# Fitting a nanobody to a bacterial response regulatory domain

A largely helical surface that mixes acidic and greasy side chains poses a chemical problem: a binder must cover the hydrocarbon without leaving nearby charges stranded away from water. Here that surface belongs to a response regulatory domain-containing protein from unclassified Acidobacteriota, and the binder is a nanobody. All structures and outcomes are computed predictions, so real binding may differ.

Target sequence, possibly one domain of the protein: MASAPVVAIFNTNDDVVEMLRIVIEQVGLVAVSGHIDKIRRGEMSLRDFVEEHDPQVIIYDLVPPYDRGWRFLDHLRHAPGMAGRKFIITSTNAQRVREIIGDTAQVYEIVGKPYDINQLAEVVRRAAGGGSDLPDNARRV

Starting nanobody: QVQLQESGGGLVQAGGSLRLSCAASGNTFSEKPMGWYRQAPGKEREFVAAISSQGLTIYADSVKGRFTISRDNAKNTVYLQMNSLKPEDTAVYYCASGDREYWGQGTQVTVSS

A model of the two together, with the target as the first chain:
Amino acid sequence: MASAPVVAIFNTNDDVVEMLRIVIEQVGLVAVSGHIDKIRRGEMSLRDFVEEHDPQVIIYDLVPPYDRGWRFLDHLRHAPGMAGRKFIITSTNAQRVREIIGDTAQVYEIVGKPYDINQLAEVVRRAAGGGSDLPDNARRV
Amino acid sequence: QVQLQESGGGLVQAGGSLRLSCAASGNTFSEKPMGWYRQAPGKEREFVAAISSQGLTIYADSVKGRFTISRDNAKNTVYLQMNSLKPEDTAVYYCASGDREYWGQGTQVTVSS
Repeated sequence: MASAPVVAIFNTNDDVVEMLRIVIEQVGLVAVSGHIDKIRRGEMSLRDFVEEHDPQVIIYDLVPPYDRGWRFLDHLRHAPGMAGRKFIITSTNAQRVREIIGDTAQVYEIVGKPYDINQLAEVVRRAAGGGSDLPDNARRV
Repeated sequence: QVQLQESGGGLVQAGGSLRLSCAASGNTFSEKPMGWYRQAPGKEREFVAAISSQGLTIYADSVKGRFTISRDNAKNTVYLQMNSLKPEDTAVYYCASGDREYWGQGTQVTVSS
């Protein structure tokens, strides 16, 4: 079985999810989606999701309140099975998110909205493409 | 239940143009992304273009600048304007819902050199 890298999309807007899925697939990746609120409420198991899909890259839409949202995401990043997976955060207030995170090297990339969906797909492709990726906190979108 | 019907295919000389239409029925067309795909003989189906419910468009690199996707929500119709056609564009063109659950039957486009 071909093992194209898997990208998980955590967003509540179905139109965004469907368009992201198309562009992610166009760069040779497999896209899956999850409902982060269902995981937060315990209605969907993160462990089962990760075991089923094995995502290498996770696109996570971070909404206000940003400090609580980051705390939850940071908890997810450290859950069993999550080591080595790359997180790309989308937010309408990327500057505030960077301030809350502090050490932005903890995540692969932070992308402000509005974004060019094709440019986001290329960030995702690089994140899925391997260990020579050199992100830093000044990396542009 | 969604039904999609393509039309507008045909034979055209290289450099020419065609406009494909995709009529949708039985769904909430205006709330969903829609897309065009194509399949040449002996090849896998490939993405051509998509349009979001709010008019955001994406294109495969091979057609960017030559093809334009649009939608008319009053008519529940998606269009693909194909300009500067090349023999490599020869394929059956399919309309699909954005989640690709529903597909049309396809319309043949043949570009002669």

Numbering runs sequentially along each chain, without an antibody scheme. The site comprises the target's helical Asp15, Glu18, Met19, Ile22, Val23, Gln26, Ile117 and Asn118, plus loop residues Tyr115 and Asp116. Each round makes substitutions in the nanobody and is compared with the reference, the best design so far.

## Round 1: Ile51Phe, Ser52Arg, Ser53Asp

These CDR2 substitutions score far below the starting design. Originally, Ile51 grazes the target's Met19, Ser52 rests against it, and Ser53 hydrogen-bonds to Asp15. The variant cannot be placed reliably. Crowding or repulsion between aspartates may contribute, but no single substitution can be blamed.

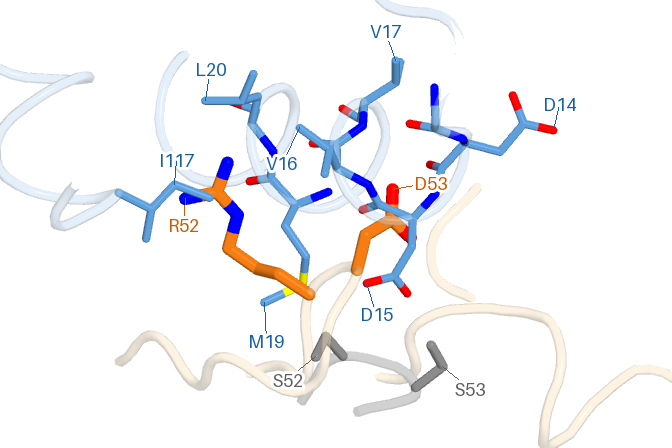
Ser52Arg and Ser53Asp laid onto the earlier pose near target Asp15 and Met19, with old side chains gray, new ones orange and target residues blue. Each close-up shows one of several predicted models, with close polar atoms joined by dashes; the text follows the consensus of the predictions, so the two can differ.

## Round 2: Ser53Arg

The score is essentially unchanged. Arginine replaces serine's hydrogen bonds to the target's Asp15 with a salt bridge, the pose shifts, and the binder's Gln54 gains a backbone hydrogen bond to Asp15. This looks like an even trade, and Ser53 stays.

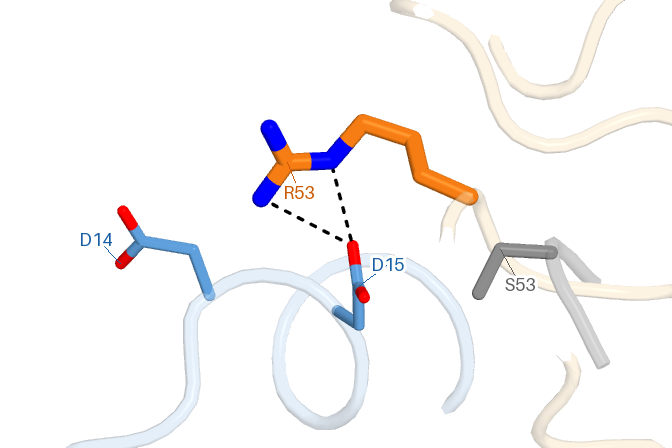
Ser53Arg with target Asp14 and Asp15.

## Round 3: Ser52His

The modelled interface deteriorates sharply. Serine lies against the target's Met19, whereas histidine leaves the binder's placement uncertain. There may be too little room for a ring here.

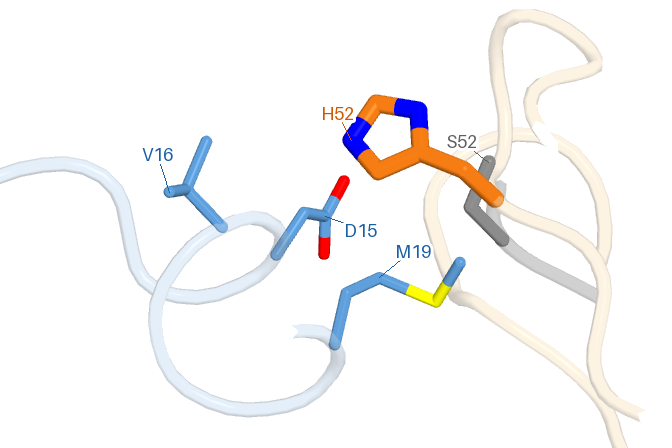
Ser52His with target Asp15, Val16 and Met19.

## Round 4: Ile58Arg

This CDR2 substitution is expected to hurt badly. Isoleucine nestles among the target's Met19, Ile22, Val23 and Ile117, and no dependable complex emerges with arginine. A long, charged side chain probably suits this hydrophobic patch poorly.

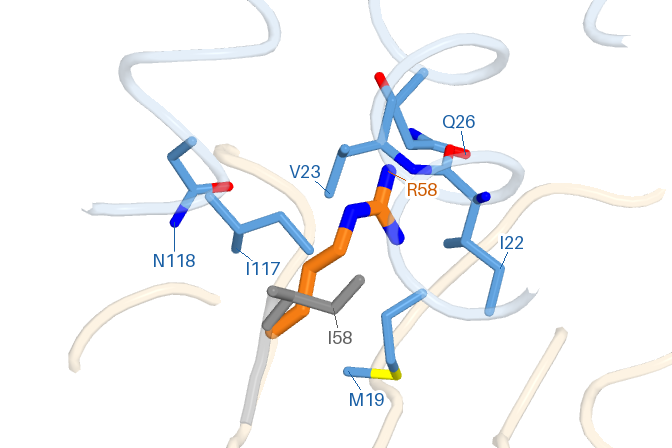
Ile58Arg laid onto the earlier pose, near target Met19, Ile22, Val23 and Ile117.

## Round 5: Leu56Gln

The modelled interaction gets stronger, and this variant becomes the reference. Leucine in CDR2 only brushes the target's Met19 and Ile117. Glutamine lies against Ile117 and hydrogen-bonds to the backbone of Tyr115 and Ile117, which plausibly explains the gain. The binder's Thr57 also gains a backbone hydrogen bond to Asn118, while its Ala50 eases away from Met19.

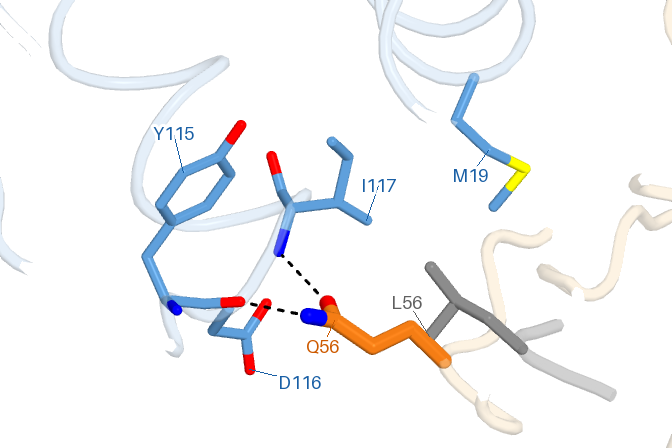
Leu56Gln with target Met19, Tyr115, Asp116 and Ile117.

## Round 6: Gln56Arg, Asp99Trp, Arg100Ile

The combination scores far below the reference. It removes Gln56's hydrogen-bonding amide and, in CDR3, both Asp99, which touches the target's Glu18, and Arg100, which forms a salt bridge with Glu25. With no trustworthy pose, the effects cannot be separated.

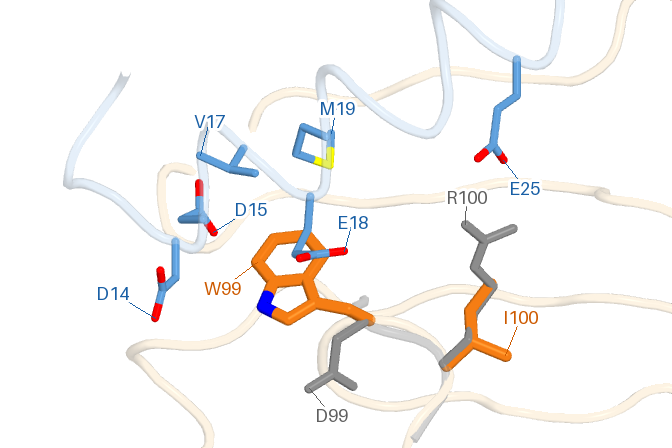
Asp99Trp and Arg100Ile laid onto the earlier pose, near target Glu18 and Glu25.

## Round 7: Ala50Asp, Ile58Leu, Gly98Ser

These substitutions are expected to hurt severely. In the reference, Ala50 skims the target's Met19 and Ile22, Ile58 sits in the hydrophobic patch, and Gly98 skims Glu18 and Ile22. The variant has no reliable placement. Burying an aspartate beside hydrocarbon could be costly, but that change is not tested alone.

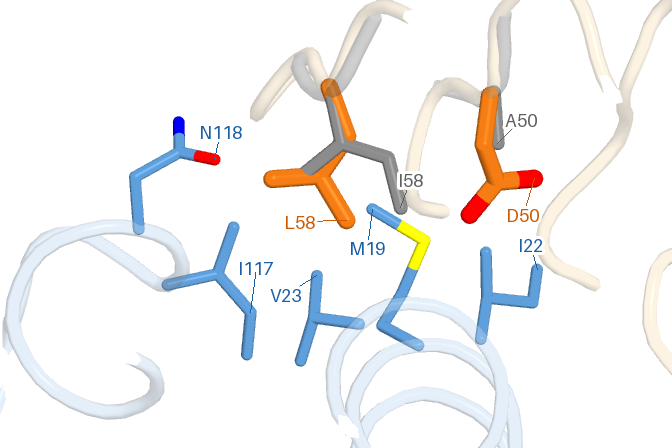
Ile58Leu and Ala50Asp laid onto the earlier pose, near target Met19, Ile22 and Val23.

## Round 8: Pro33Asn

The modelled interface improves, and Asn33 is carried forward. Proline in CDR1 touches the target's Asp15, Glu18 and Met19 but cannot donate hydrogen bonds. Asparagine keeps the Met19 contact while bonding to Glu18 and the backbone of Asp15. These bonds apparently outweigh those lost between the binder's Ser53 and Asp15.

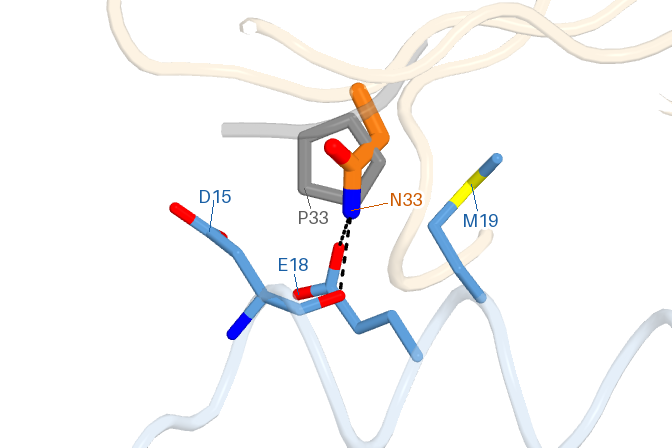
Pro33Asn with target Asp15, Glu18 and Met19.

## Round 9: Lys32Arg, Ala50Ile, Arg100Lys

This trio scores above the reference and replaces it. Lys32 has no steady partner, whereas Arg32 forms a salt bridge with the target's Asp15. Ile50 extends alanine's Met19 contact to Glu18 and Ile22. Lys100 gives up the Glu25 salt bridge and only grazes Glu18.

Elsewhere, the binder's Asn33 and Tyr59 gain backbone hydrogen bonds to Asp15 and Gln26 respectively, while its Phe47 leaves Gln26 and Thr57 loses its bond to Asn118. Charge pairing and fuller packing are plausible causes, but the credit belongs to the group.

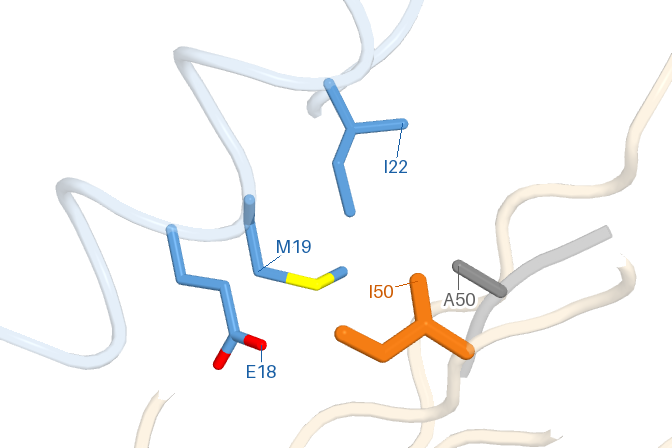
Ala50Ile with target Glu18, Met19 and Ile22.

## Round 10: Tyr59Ser

The modelled interaction holds steady, and Tyr59 is retained. This CDR2 position hydrogen-bonds to the target's Gln26 through its own backbone, which serine does just as tyrosine does.

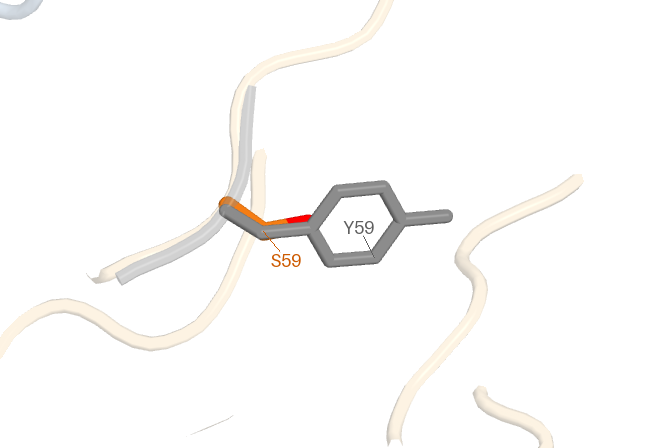
Tyr59Ser, with no target residue close enough to draw.

## Round 11: Asn33Gly

The modelled interaction gets much weaker. Glycine keeps a backbone hydrogen bond to the target's Asp15 but loses asparagine's other bonds and its Met19 contact. The binder's Arg32 salt bridge also disappears, Ile50 and Ile58 lose some packing, and Asp99 approaches the like-charged Asp14 and Asp15. The asparagine side chain seems to hold its surroundings in place.

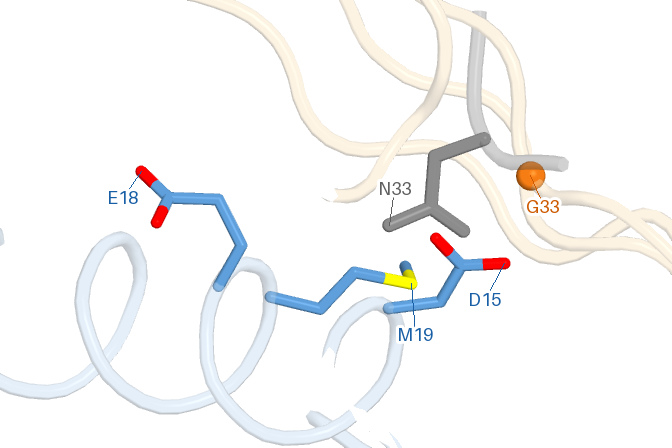
Asn33Gly with target Asp15, Glu18 and Met19.

## Round 12: Ile58Trp

Tryptophan scores far below the reference. It reaches the target's Gln26, Asn118 and Ala121, even hydrogen-bonding to Gln26, but abandons Met19 and Ile22. The pose shifts, breaking the binder's Arg32 salt bridge and the Asn33 bond to Glu18. The ring appears too bulky, so its new contacts come at the expense of established ones.

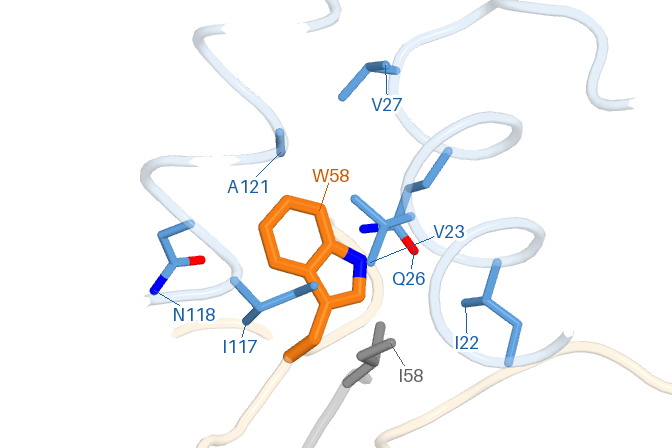
Ile58Trp with target Ile22, Val23, Gln26, Ile117, Asn118 and Ala121.

## Round 13: Tyr59Phe

The score stays about level, leaving the reference in place. Removing the hydroxyl preserves the backbone hydrogen bond to the target's Gln26.

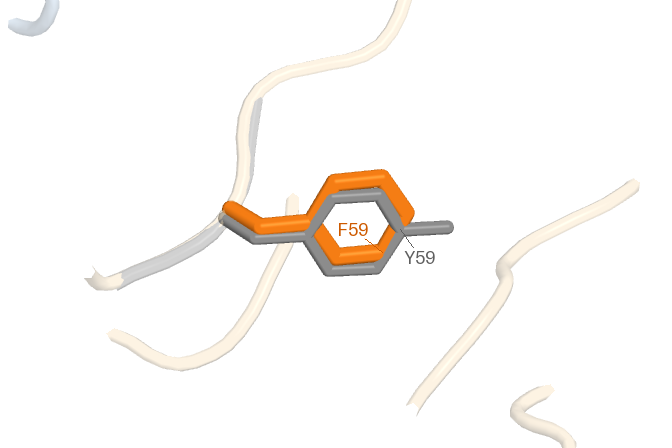
Tyr59Phe, with no target residue near enough to show.

## Round 14: Tyr59Lys

Lysine is expected to make little difference and is not adopted. The same bond to the target's Gln26 persists. With small, aromatic and charged replacements all tolerated, this side chain probably contributes little to the interface.

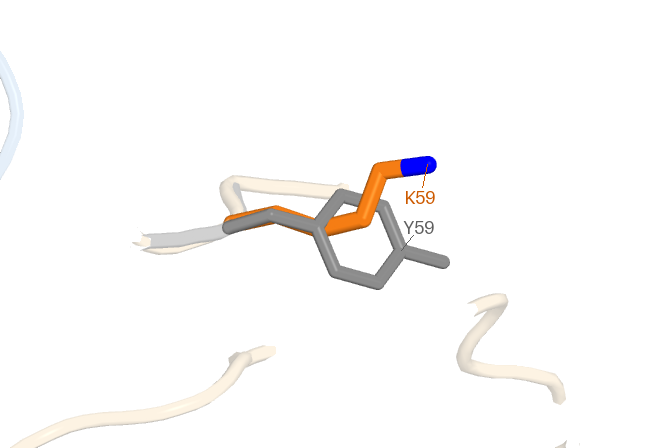
Tyr59Lys, drawn without target residues because none lies close.

## Round 15: Gln56Phe, Tyr59Ala, Asp99Trp

The modelled interface deteriorates greatly. Phe56 loses glutamine's bonds to the target's Tyr115 and Ile117 and merely brushes Met19. Ala59 keeps the bond to Gln26. Trp99 removes a like charge beside Glu18 and contacts Asp14, Val17 and Glu18. Given round 5, losing glutamine is a likely cause, although tryptophan may share the blame.

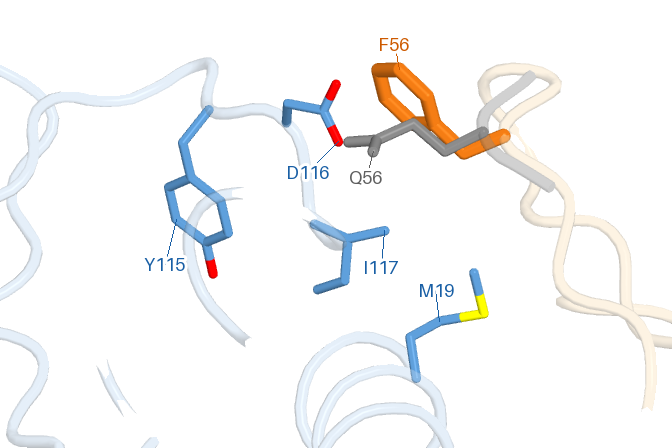
Gln56Phe with target Met19, Tyr115, Asp116 and Ile117.

## Round 16: Ile58Leu

Leucine scores on a par with the reference, so Ile58 remains. Both isomers contact the target's Met19, Ile22, Val23 and Ile117. This points toward Ala50Asp or Gly98Ser as the problem in round 7, though the surrounding sequence has since changed.

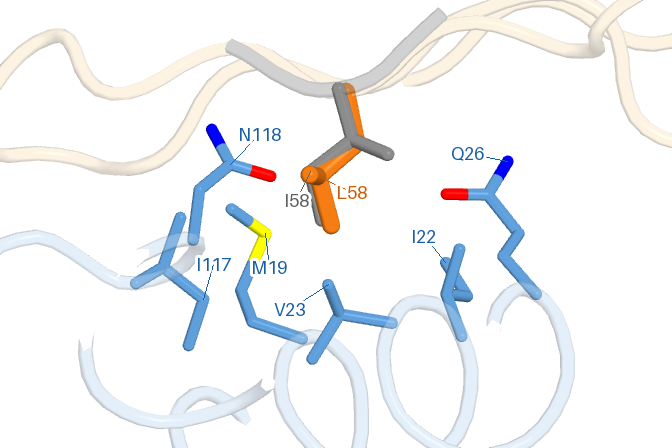
Ile58Leu with target Met19, Ile22, Val23 and Ile117.

## Round 17: Ile50Phe

The modelled interaction weakens greatly. Phenylalanine still touches the target's Met19 and Ile22 but loses Glu18. The binder's Arg32 and Asn33 both lose bonds to Asp15, and its Asp99 moves near that like charge. The rigid ring probably fits poorly enough to disturb CDR1.

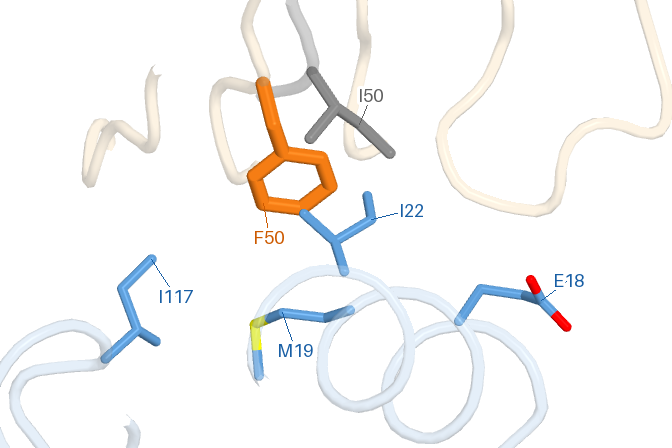
Ile50Phe with target Glu18, Met19, Ile22 and Ile117.

## The resulting design

The best design comes from round 9 and carries Lys32Arg, Pro33Asn, Ala50Ile, Leu56Gln and Arg100Lys. It scores far above the start, and its interface is predicted with confidence.

Final nanobody: QVQLQESGGGLVQAGGSLRLSCAASGNTFSERNMGWYRQAPGKEREFVAIISSQGQTIYADSVKGRFTISRDNAKNTVYLQMNSLKPEDTAVYYCASGDKEYWGQGTQVTVSS

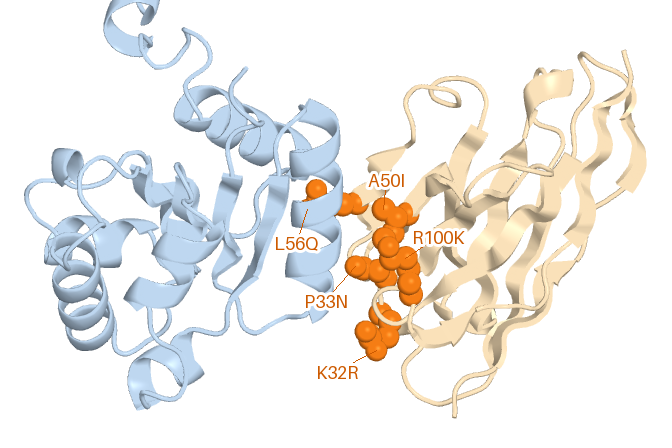
The final complex, with the target pale blue, the binder pale orange and side chains that differ from the start as orange spheres.

## What this target wants

The predictions favor medium-sized aliphatic side chains over the target's Met19, Ile22, Val23 and Ile117: isoleucine at binder position 50 and isoleucine or leucine at 58. Framework Phe47 against Ile22 and a small Ser52 against Met19 complete this core.

Around it, they favor amides, with the binder's Asn33 bonding to Asp15 and Glu18 and its Gln56 to the backbone of Tyr115 and Ile117. Arg32 pairs with Asp15, although its benefit, like that of Ile50, appears only in combination. Position 59 bonds through its backbone and tolerates varied side chains.

The predictions argue against bulky rings at binder positions 50, 52 and 58, arginine in the hydrophobic patch, and glycine at 33. They also suggest caution with changes that break the Arg32 salt bridge and bring the binder's Asp99 toward the target's Asp15.